# Substitutions in a minibinder against a HicB-like antitoxin

The target is a bacterial HicB-like antitoxin domain-containing protein.

Target sequence: MGRRSLTVKKIRKTRRFTVVLERDEDGSYVASIPALAGCHTQGRSVDQAMRRIREAAELWLEVHRERRGGSLPTFDLVGVQQLDLPA

Starting binder sequence: SRLERELRKVFRIAAARAEPPYQELFQELGERFGDALESGEGDADEIAAELKELIREAEDIVVIEGLFNALLVVRSNR

The predicted pose of the binder on its target:
């Protein structure tokens, strides 16, 4: 009889997200995370945009955990390409 | 009152981008939260809690994004 069994620890995993950083026509930096719908911020500098997107992502995940029936898709980054299209 | 001004602004932007009836929703939220902050009858923590509840119940992505942007404003100005 085992007096102690190994308890399956709750493992907190680090999740990796792709951040897309773009420069707006007014010179602002826009950061977004495609896997997190609606998670985007702006900043006056790259550093500011990156700090803000980290904070936004943390808040997004906090809120997502509280959403009814939410699940989070997982993707590995393969590449980012730009397309030139007539508009 | 920086929070008040920024919160009213973010809801004005959300309303301008939304279709009815969501346009009216954002207008009403901006007025209600802004008035509560102006009068001192509400605070950032209470507003953040309500925004989280609204996001939890929302089904439309435009609504979720607008509410999330408002929540970011509240958290950034604490």
């Amino acid at each position: 009889m085992g007096r102690r069994s190994l308890t399956v620890k709750k493992i907190r995993k680090t999740r990796r997200f792709t951040v897309v950083l773009e420069r707006d026509e007014d010179g602002s930096y826009v950061a977004s995370i495609p896997a997190l719908a609606g998670c985007h911020t702006q900043g006056r500098s790259v550093d500011q945009a990156m700090r803000r997107i980290r904070e936004a992502a943390e808040l997004w995940l906090e809120v997502h955990r509280e959403r009814r029936g939410g699940s989070l898709p997982t993707f590995d980054l393969v590449g980012v390409q730009q397309l030139d299209l007539p508009a | 009152s920086r929070l008040e001004r920024e919160l009213r602004k973010v809801f004005r932007i959300a309303a301008a981008r939304a279709e009815p009836p969501y346009q009216e929703l954002f207008q009403e939220l901006g007025e209600r939260f802004g008035d509560a902050l102006e009068s001192g009858e509400g605070d950032a923590d209470e507003i953040a809690a309500e925004l989280k509840e609204l996001i939890r119940e929302a089904e439309d992505i435009v609504v979720i994004e607008g509410l999330f942007n408002a929540l970011l404003v509240v958290r950034s100005n604490r």

All structures and effects on binding are computed, and none is measured by experiment.

1. The first mutant changes arginine 56 to glutamine in binder helix 3, and isoleucine 61 to threonine, glutamate 65 to alanine and leucine 71 to tyrosine in helix 4. The starting binder has no reliable placement, so its contacts are unknown. If these substitutions are applied, predicted binding goes down. The mutant is also unplaced, leaving no contacts to explain the loss.

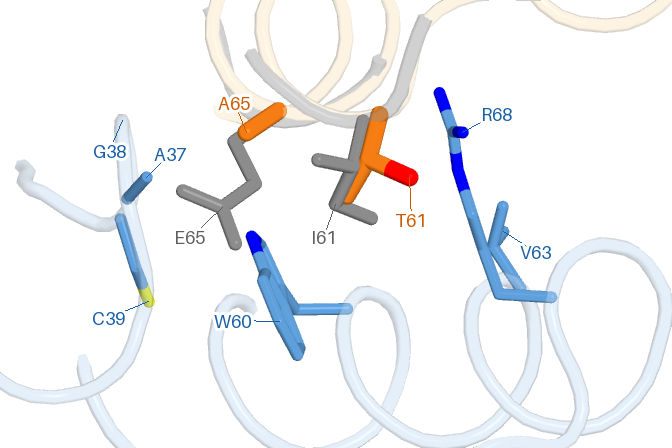
Substitutions at binder positions 61 and 65 near target Ala37, Gly38 and Trp60, with the old binder laid onto the new pose, old side chains gray, new ones orange and target residues blue. Throughout, dashed lines are the polar contacts of just the one model drawn; the description keeps to bonds found in a majority of the models.

2. Lysine 52 goes to arginine and arginine 56 to glutamine, both in helix 3 and without known partners. With this pair, predicted affinity stays about level. Placement is still uncertain, and the starting sequence remains the working design.

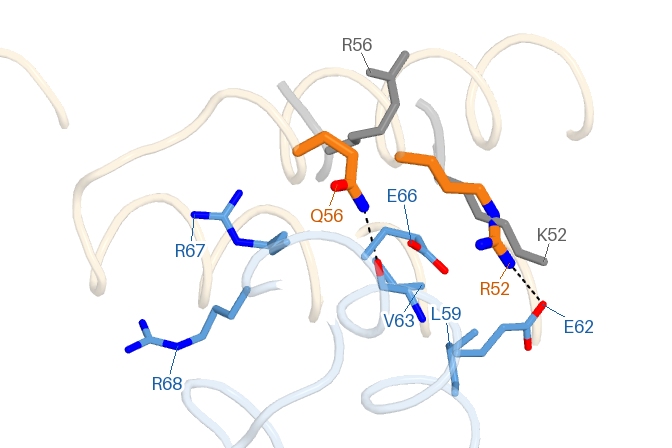
Lysine 52 to arginine and arginine 56 to glutamine, with target Glu62, Val63 and Arg67.

3. Near the end of helix 4, where contacts are likewise undefined, arginine 75 goes to valine and serine 76 to glutamine. The model estimates that this greatly boosts binding, and the mutant becomes the working design. A defined complex appears, with Val75 against target Glu55 and Leu59. Gln76 hydrogen-bonds to target Thr41, Glu55 and the backbone of target Arg52. Its amide, both donor and acceptor, plausibly anchors the helix, although the two substitutions are not separated.

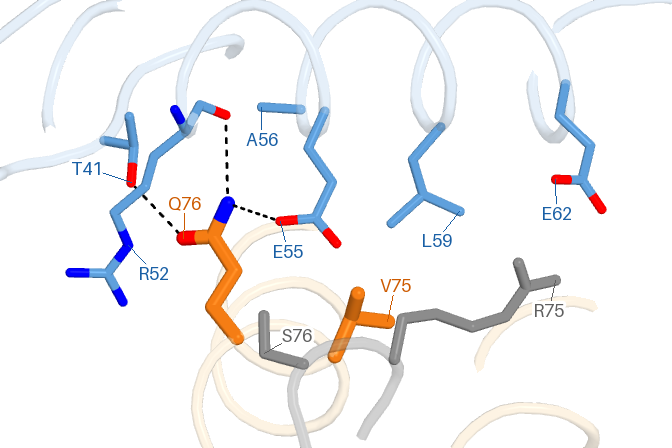
Arginine 75 to valine and serine 76 to glutamine, with target Thr41, Arg52, Glu55 and Leu59.

4. Isoleucine 55 goes to aspartate and glutamate 65 to tyrosine. Ile55, in helix 3, touches target Val63 and bonds through its backbone to target Arg67, while Glu65 lies against target Gly38. The predicted outcome, relative to the working design, is a large loss. The binder no longer docks reliably, perhaps because a charge replaces a nonpolar contact or a ring crowds the target loop.

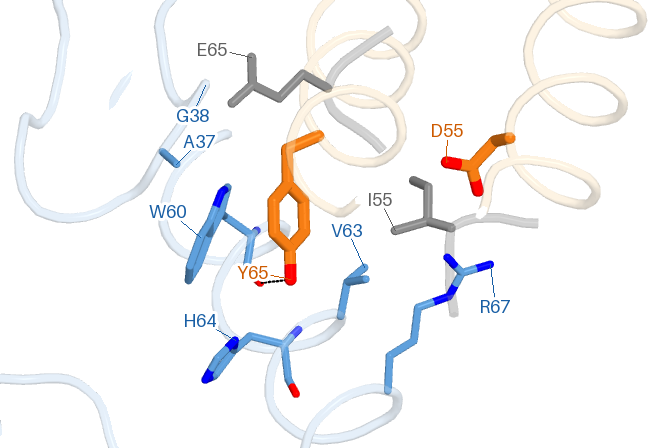
Isoleucine 55 to aspartate and glutamate 65 to tyrosine, with target Gly38, Val63 and Arg67.

5. Arginine 56, whose backbone bonds to target Arg67, goes to tryptophan, and glutamate 65, beside target Gly38, goes to leucine. When these are introduced, the modelled complex is much weaker. No dependable placement survives, so the cause cannot be assigned to either position.

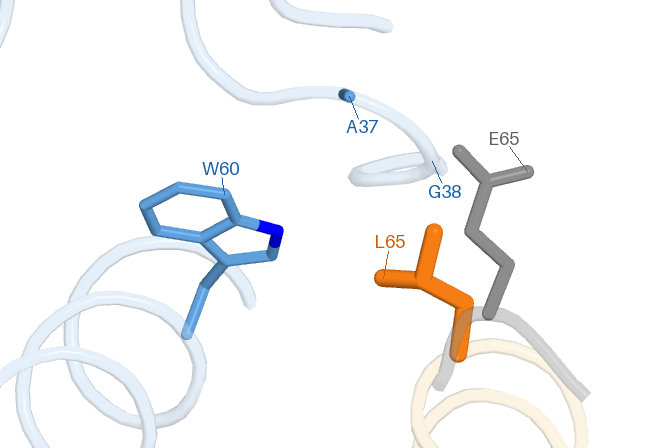
Glutamate 65 to leucine, with target Ala37, Gly38 and Trp60.

6. Lysine 52 goes to arginine and asparagine 69 to glutamine. Lys52 forms a salt bridge with target Glu62 and touches target Val63, while Asn69, in helix 4, only grazes target Gly38 and His40. This mutant has higher predicted affinity and becomes the working design. Binder Arg52 keeps the bridge, and Glu65 picks up target Ala37. Gln69 rests on target His40 and bonds to the backbone there and at target Gly38. Its extra methylene probably supplies the reach, though it is not tested alone.

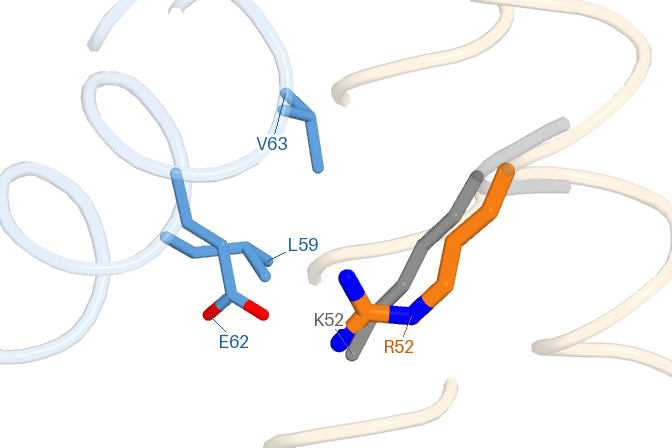
Lysine 52 to arginine, with target Leu59, Glu62 and Val63.

7. Arginine 56 goes to glutamine, phenylalanine 68 to leucine, leucine 72 to phenylalanine and valine 75 to leucine. Arg56 skims target Glu66 and Arg67. From helix 4, Phe68 covers target Leu59, Trp60 and Val63, Leu72 meets target Ala56, and Val75 meets target Glu55. If all four are applied, predicted binding falls sharply. Docking becomes uncertain, suggesting that side-chain shape matters here as well as hydrophobicity.

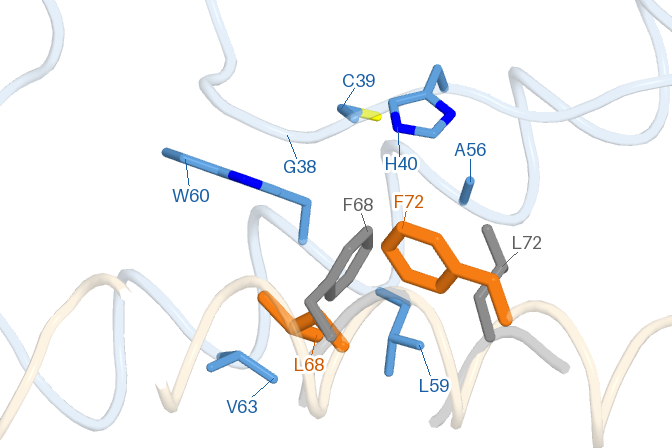
Phenylalanine 68 to leucine and leucine 72 to phenylalanine, with target Ala56, Leu59, Trp60 and Val63.

8. Arginine 52, bridged to target Glu62, goes to valine, and glutamine 69, bonded to the backbone of target Gly38 and His40, goes to histidine. With these changes, affinity is expected to decrease. Val52 touches target Val63 but cannot form the bridge. His69 keeps the bond to target Gly38 and trades the other for the His40 side chain, while Glu65 leaves target Ala37. Either the lost charge pair or the altered bonding could be responsible.

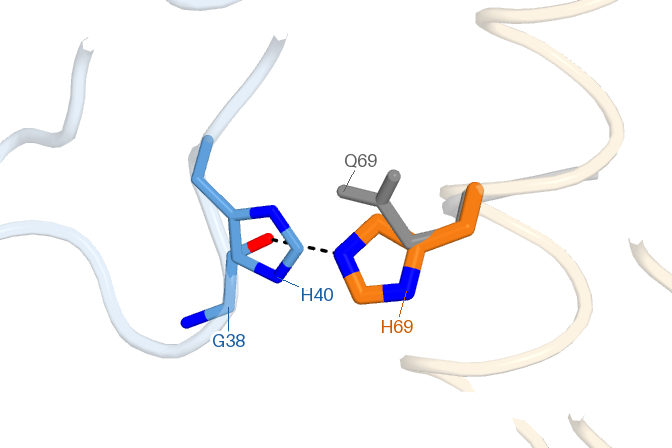
Glutamine 69 to histidine, with target Gly38 and His40.

9. Arginine 56 goes to lysine, glutamate 65 to aspartate, leucine 72 to valine and glutamine 76 to methionine. The first lies at the interface edge, and the others engage target Ala37 and Gly38, Ala56, and the polar site around Thr41, respectively. The model estimates greatly diminished binding. Met76 touches target Glu55 and Ala56 without hydrogen bonds, Val72 scarcely reaches the target, and Asp65 loses target Ala37. Shorter side chains and the missing amide probably both contribute.

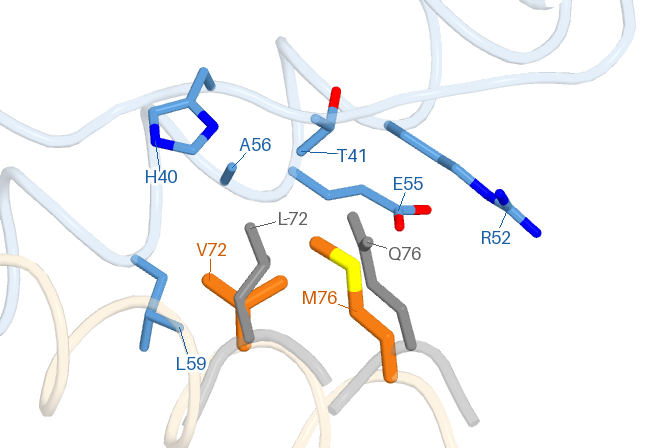
Glutamine 76 to methionine and leucine 72 to valine, with target Thr41, Glu55 and Ala56.

10. Isoleucine 64 goes to valine, glutamine 69 to asparagine, glutamine 76 to glutamate and arginine 78 to glutamine. Ile64, in helix 4, lies against target His64 and Arg67, both glutamines make hydrogen bonds, and terminal Arg78 has no lasting partner. The computed outcome is a large loss of binding. Val64 keeps only target Arg67, Asn69 loses its bonds, and Glu76 retains only target Thr41. A carboxylate cannot donate hydrogen bonds and may be repelled by target Glu55.

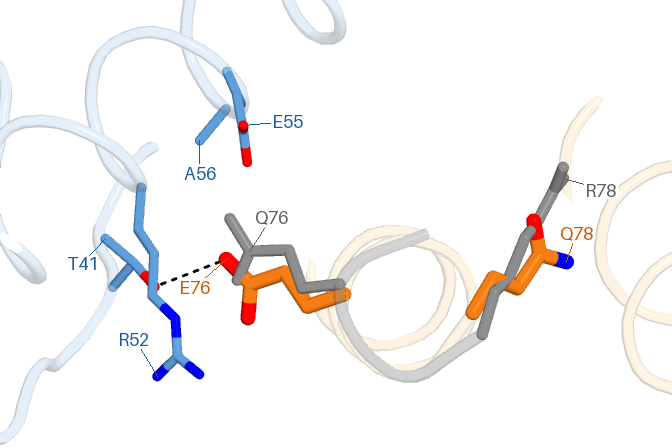
Glutamine 76 to glutamate and arginine 78 to glutamine, with target Thr41, Arg52 and Glu55.

11. Arginine 56, which brushes target Glu66 and Arg67, goes to asparagine, and isoleucine 64, against target His64 and Arg67, goes to glutamate. When both are introduced, the predicted complex is far weaker. Neither new residue holds a contact. Target Glu55 gains a salt bridge from Arg78 but loses its bond to Gln76. Removing nonpolar bulk at position 64 may unsettle the interface.

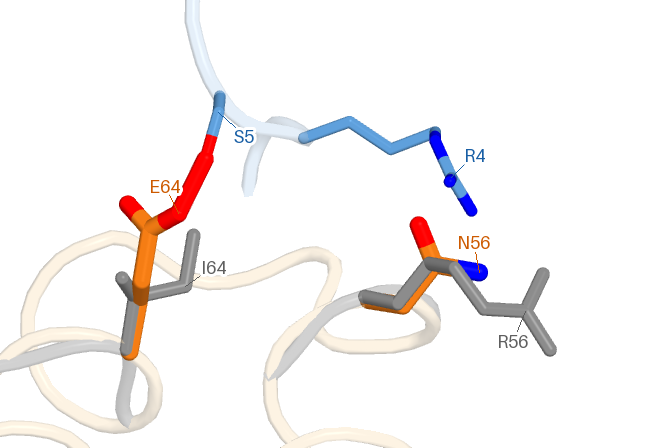
Isoleucine 64 to glutamate and arginine 56 to asparagine, with the old binder laid onto the new pose and target Arg4 and Ser5 drawn.

12. Proline 21 goes to glutamate and tyrosine 22 to aspartate in helix 2, while isoleucine 61 goes to glutamate and glutamate 65 to isoleucine. Only Glu65 has regular partners, target Ala37 and Gly38. Predicted affinity is higher, and all four substitutions enter the working design. Ile65 keeps both partners, Glu61 grazes target Ala37, Phe68 gains target Gly38, and Gln76 adds a backbone bond to target Arg52. Positions 21 and 22 stay clear of the target. Isoleucine may suit this loop, but hydrophobicity alone is an incomplete explanation, given the loss with leucine in mutant 5.

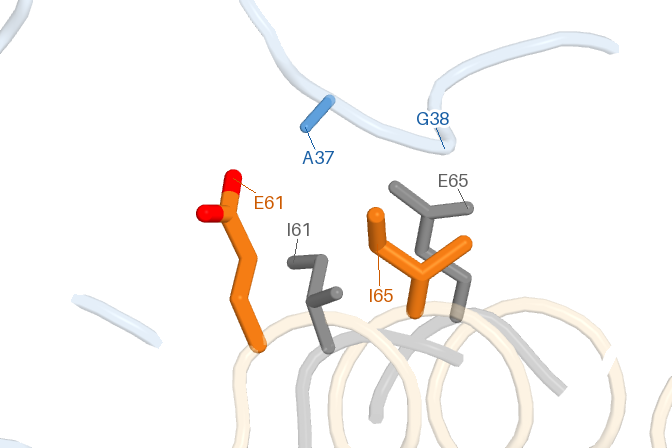
Glutamate 65 to isoleucine and isoleucine 61 to glutamate, with target Ala37 and Gly38.

13. Isoleucine 64, against target Arg67, goes to serine, and leucine 72, against target Ala56, goes to asparagine. If these are applied, predicted binding drops steeply. Ser64 makes only glancing contact. Asn72 still meets target Ala56, but Gln76 loses its bond to target Glu55 and one to target Arg52. The nonpolar originals probably help seat helix 4.

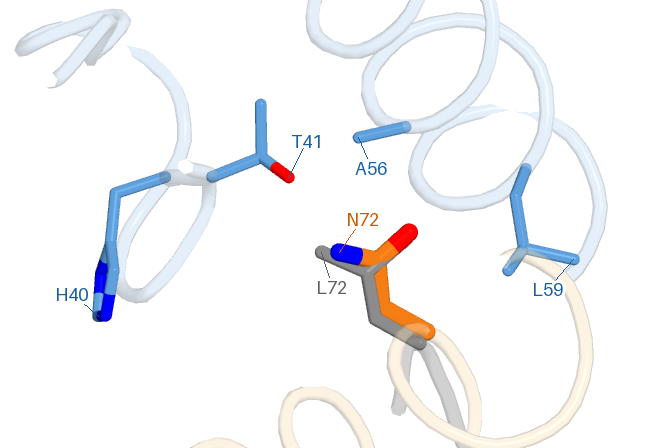
Leucine 72 to asparagine, with target His40, Thr41, Ala56 and Leu59.

14. Glutamine 27 in helix 2 goes to arginine, and valine 62 in helix 4 goes to glutamate. Neither normally touches the target. With this pair, affinity is expected to stay put, and the working design is kept. Val75 gains target Leu59, but both new residues remain outside the interface, which probably explains the tolerance.

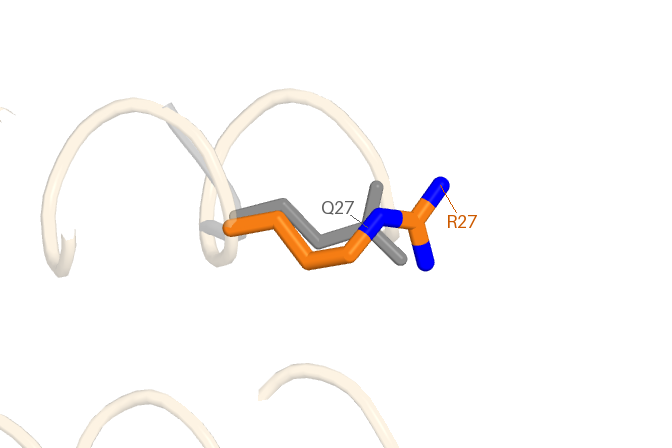
Glutamine 27 to arginine, with no target residue close enough to draw.

15. Glutamine 69, bonded to target Gly38 and His40, goes to threonine, and leucine 72, on target Ala56, goes to arginine. The model estimates that this diminishes binding. Thr69 appears too short to keep the bonds. Arg72 reaches the backbone of target His40 and touches target Thr41 and Ala56, but its charge sits near target Arg52, which may offset those contacts.

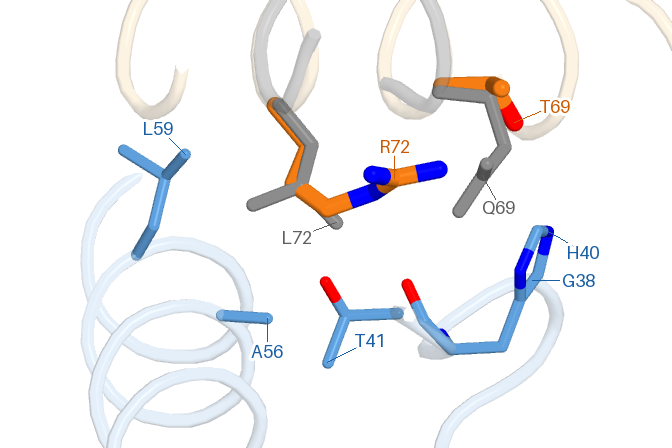
Leucine 72 to arginine and glutamine 69 to threonine, with target Gly38, His40, Thr41 and Ala56.

16. Arginine 52 goes to glutamate, glutamate 61 to arginine, glutamine 69 to asparagine and leucine 72 to histidine. The originals respectively bridge to target Glu62, graze Ala37, bond to Gly38 and His40, and touch Ala56. The predicted outcome is a large loss, and the binder sits differently. Arg61 meets target Trp60, Val63 and His64, Asn69 bonds to target His40 and Thr41, and His72 touches target Arg52. Glu52 has no partner, so the charge reversal may help displace the binder.

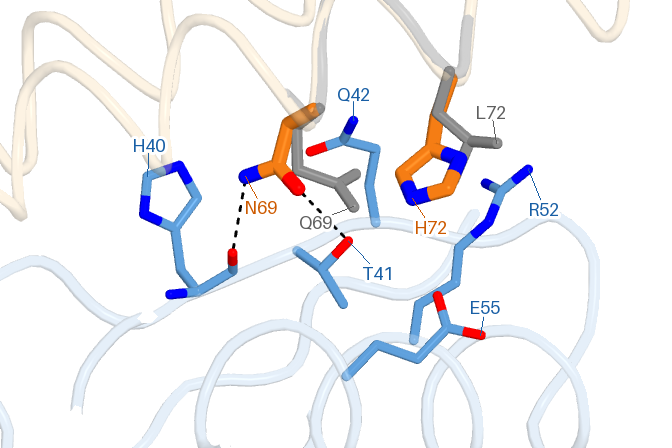
Glutamine 69 to asparagine and leucine 72 to histidine near target His40, Thr41 and Arg52, with the old binder laid onto the new pose.

17. Isoleucine 55 goes to phenylalanine, alanine 58 to serine, phenylalanine 68 to tyrosine and glutamine 76 to lysine. The backbones of Ile55 and loop residue Ala58 bond to target Arg67, Phe68 covers the patch around target Trp60, and Gln76 holds its polar site. When these are introduced, the modelled complex is much weaker. Phe55 broadens its contacts, Ser58 keeps its bond, and Tyr68 bonds to the backbone of target Ala56 but leaves target Val63. Gln69 loses its bond to target His40. Lys76 makes no hydrogen bonds and approaches positively charged target Arg52, a likely major cost.

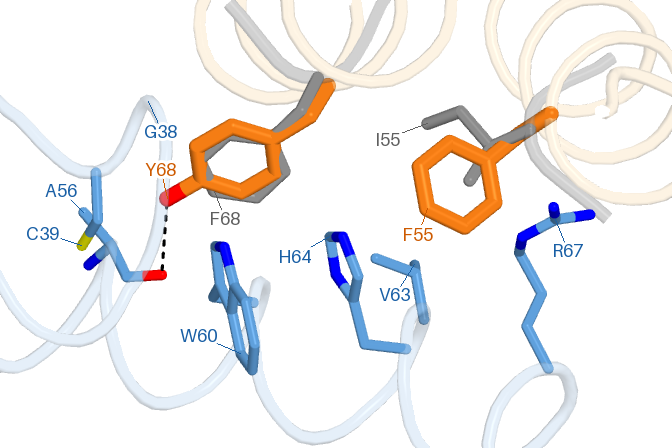
Phenylalanine 68 to tyrosine and isoleucine 55 to phenylalanine, with target Ala56, Trp60, Val63 and Arg67.

18. Glutamate 59, a loop residue skimming target Arg67, goes to valine, and glutamine 76, bonded to target Thr41, Arg52 and Glu55, goes to histidine. This mutant has lower predicted affinity than the working design. Val59 makes no contact, and Phe68 leaves target Val63. His76 touches target Arg52 but bonds only to target Glu55, suggesting that the ring cannot reproduce the amide's geometry.

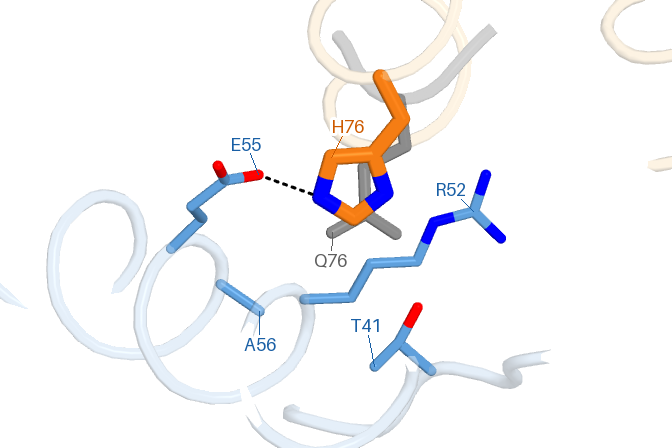
Glutamine 76 to histidine, with target Thr41, Arg52, Glu55 and Ala56.

The best design is mutant 12, which also carries the substitutions of mutants 3 and 6. It has a confidently modelled interface and is predicted to bind far better than the start.

Final binder sequence: SRLERELRKVFRIAAARAEPEDQELFQELGERFGDALESGEGDADEIAAELRELIREAEDEVVIIGLFQALLVVVQNR

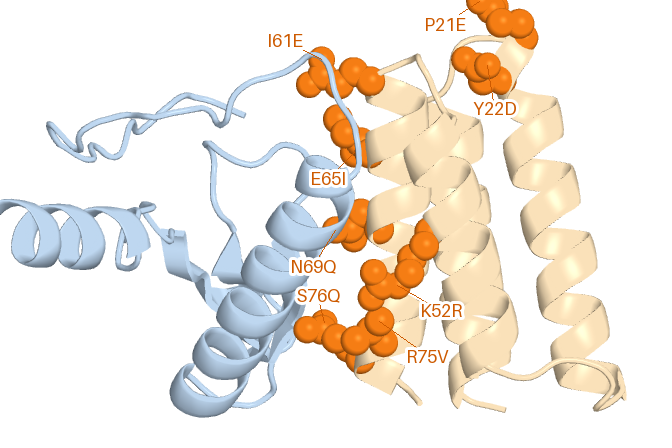
The final complex, with the target pale blue, the binder pale orange and side chains that differ from the start as orange spheres.

The predictions favor a helix 4 that combines two glutamines with fitted nonpolar side chains. Gln76 links target Thr41, Arg52 and Glu55, and Gln69 reaches the backbone of target Gly38 and His40. Phe68 covers target Gly38, Leu59, Trp60 and Val63. Around it, Ile64 meets target Arg67, Ile65 target Ala37 and Gly38, Leu71 target Leu59, and Leu72 target Ala56. Helix 3 contributes a positive residue at position 52 for target Glu62 and Ile55 for target Val63, while the backbones of positions 55 and 58 hold target Arg67.

The predictions disfavor replacing Gln76, shortening Gln69, making positions 55, 64 or 72 polar, removing the positive charge at position 52, and placing positive charge near target Arg52. Since every mutant combines substitutions, these single-position preferences remain inferences.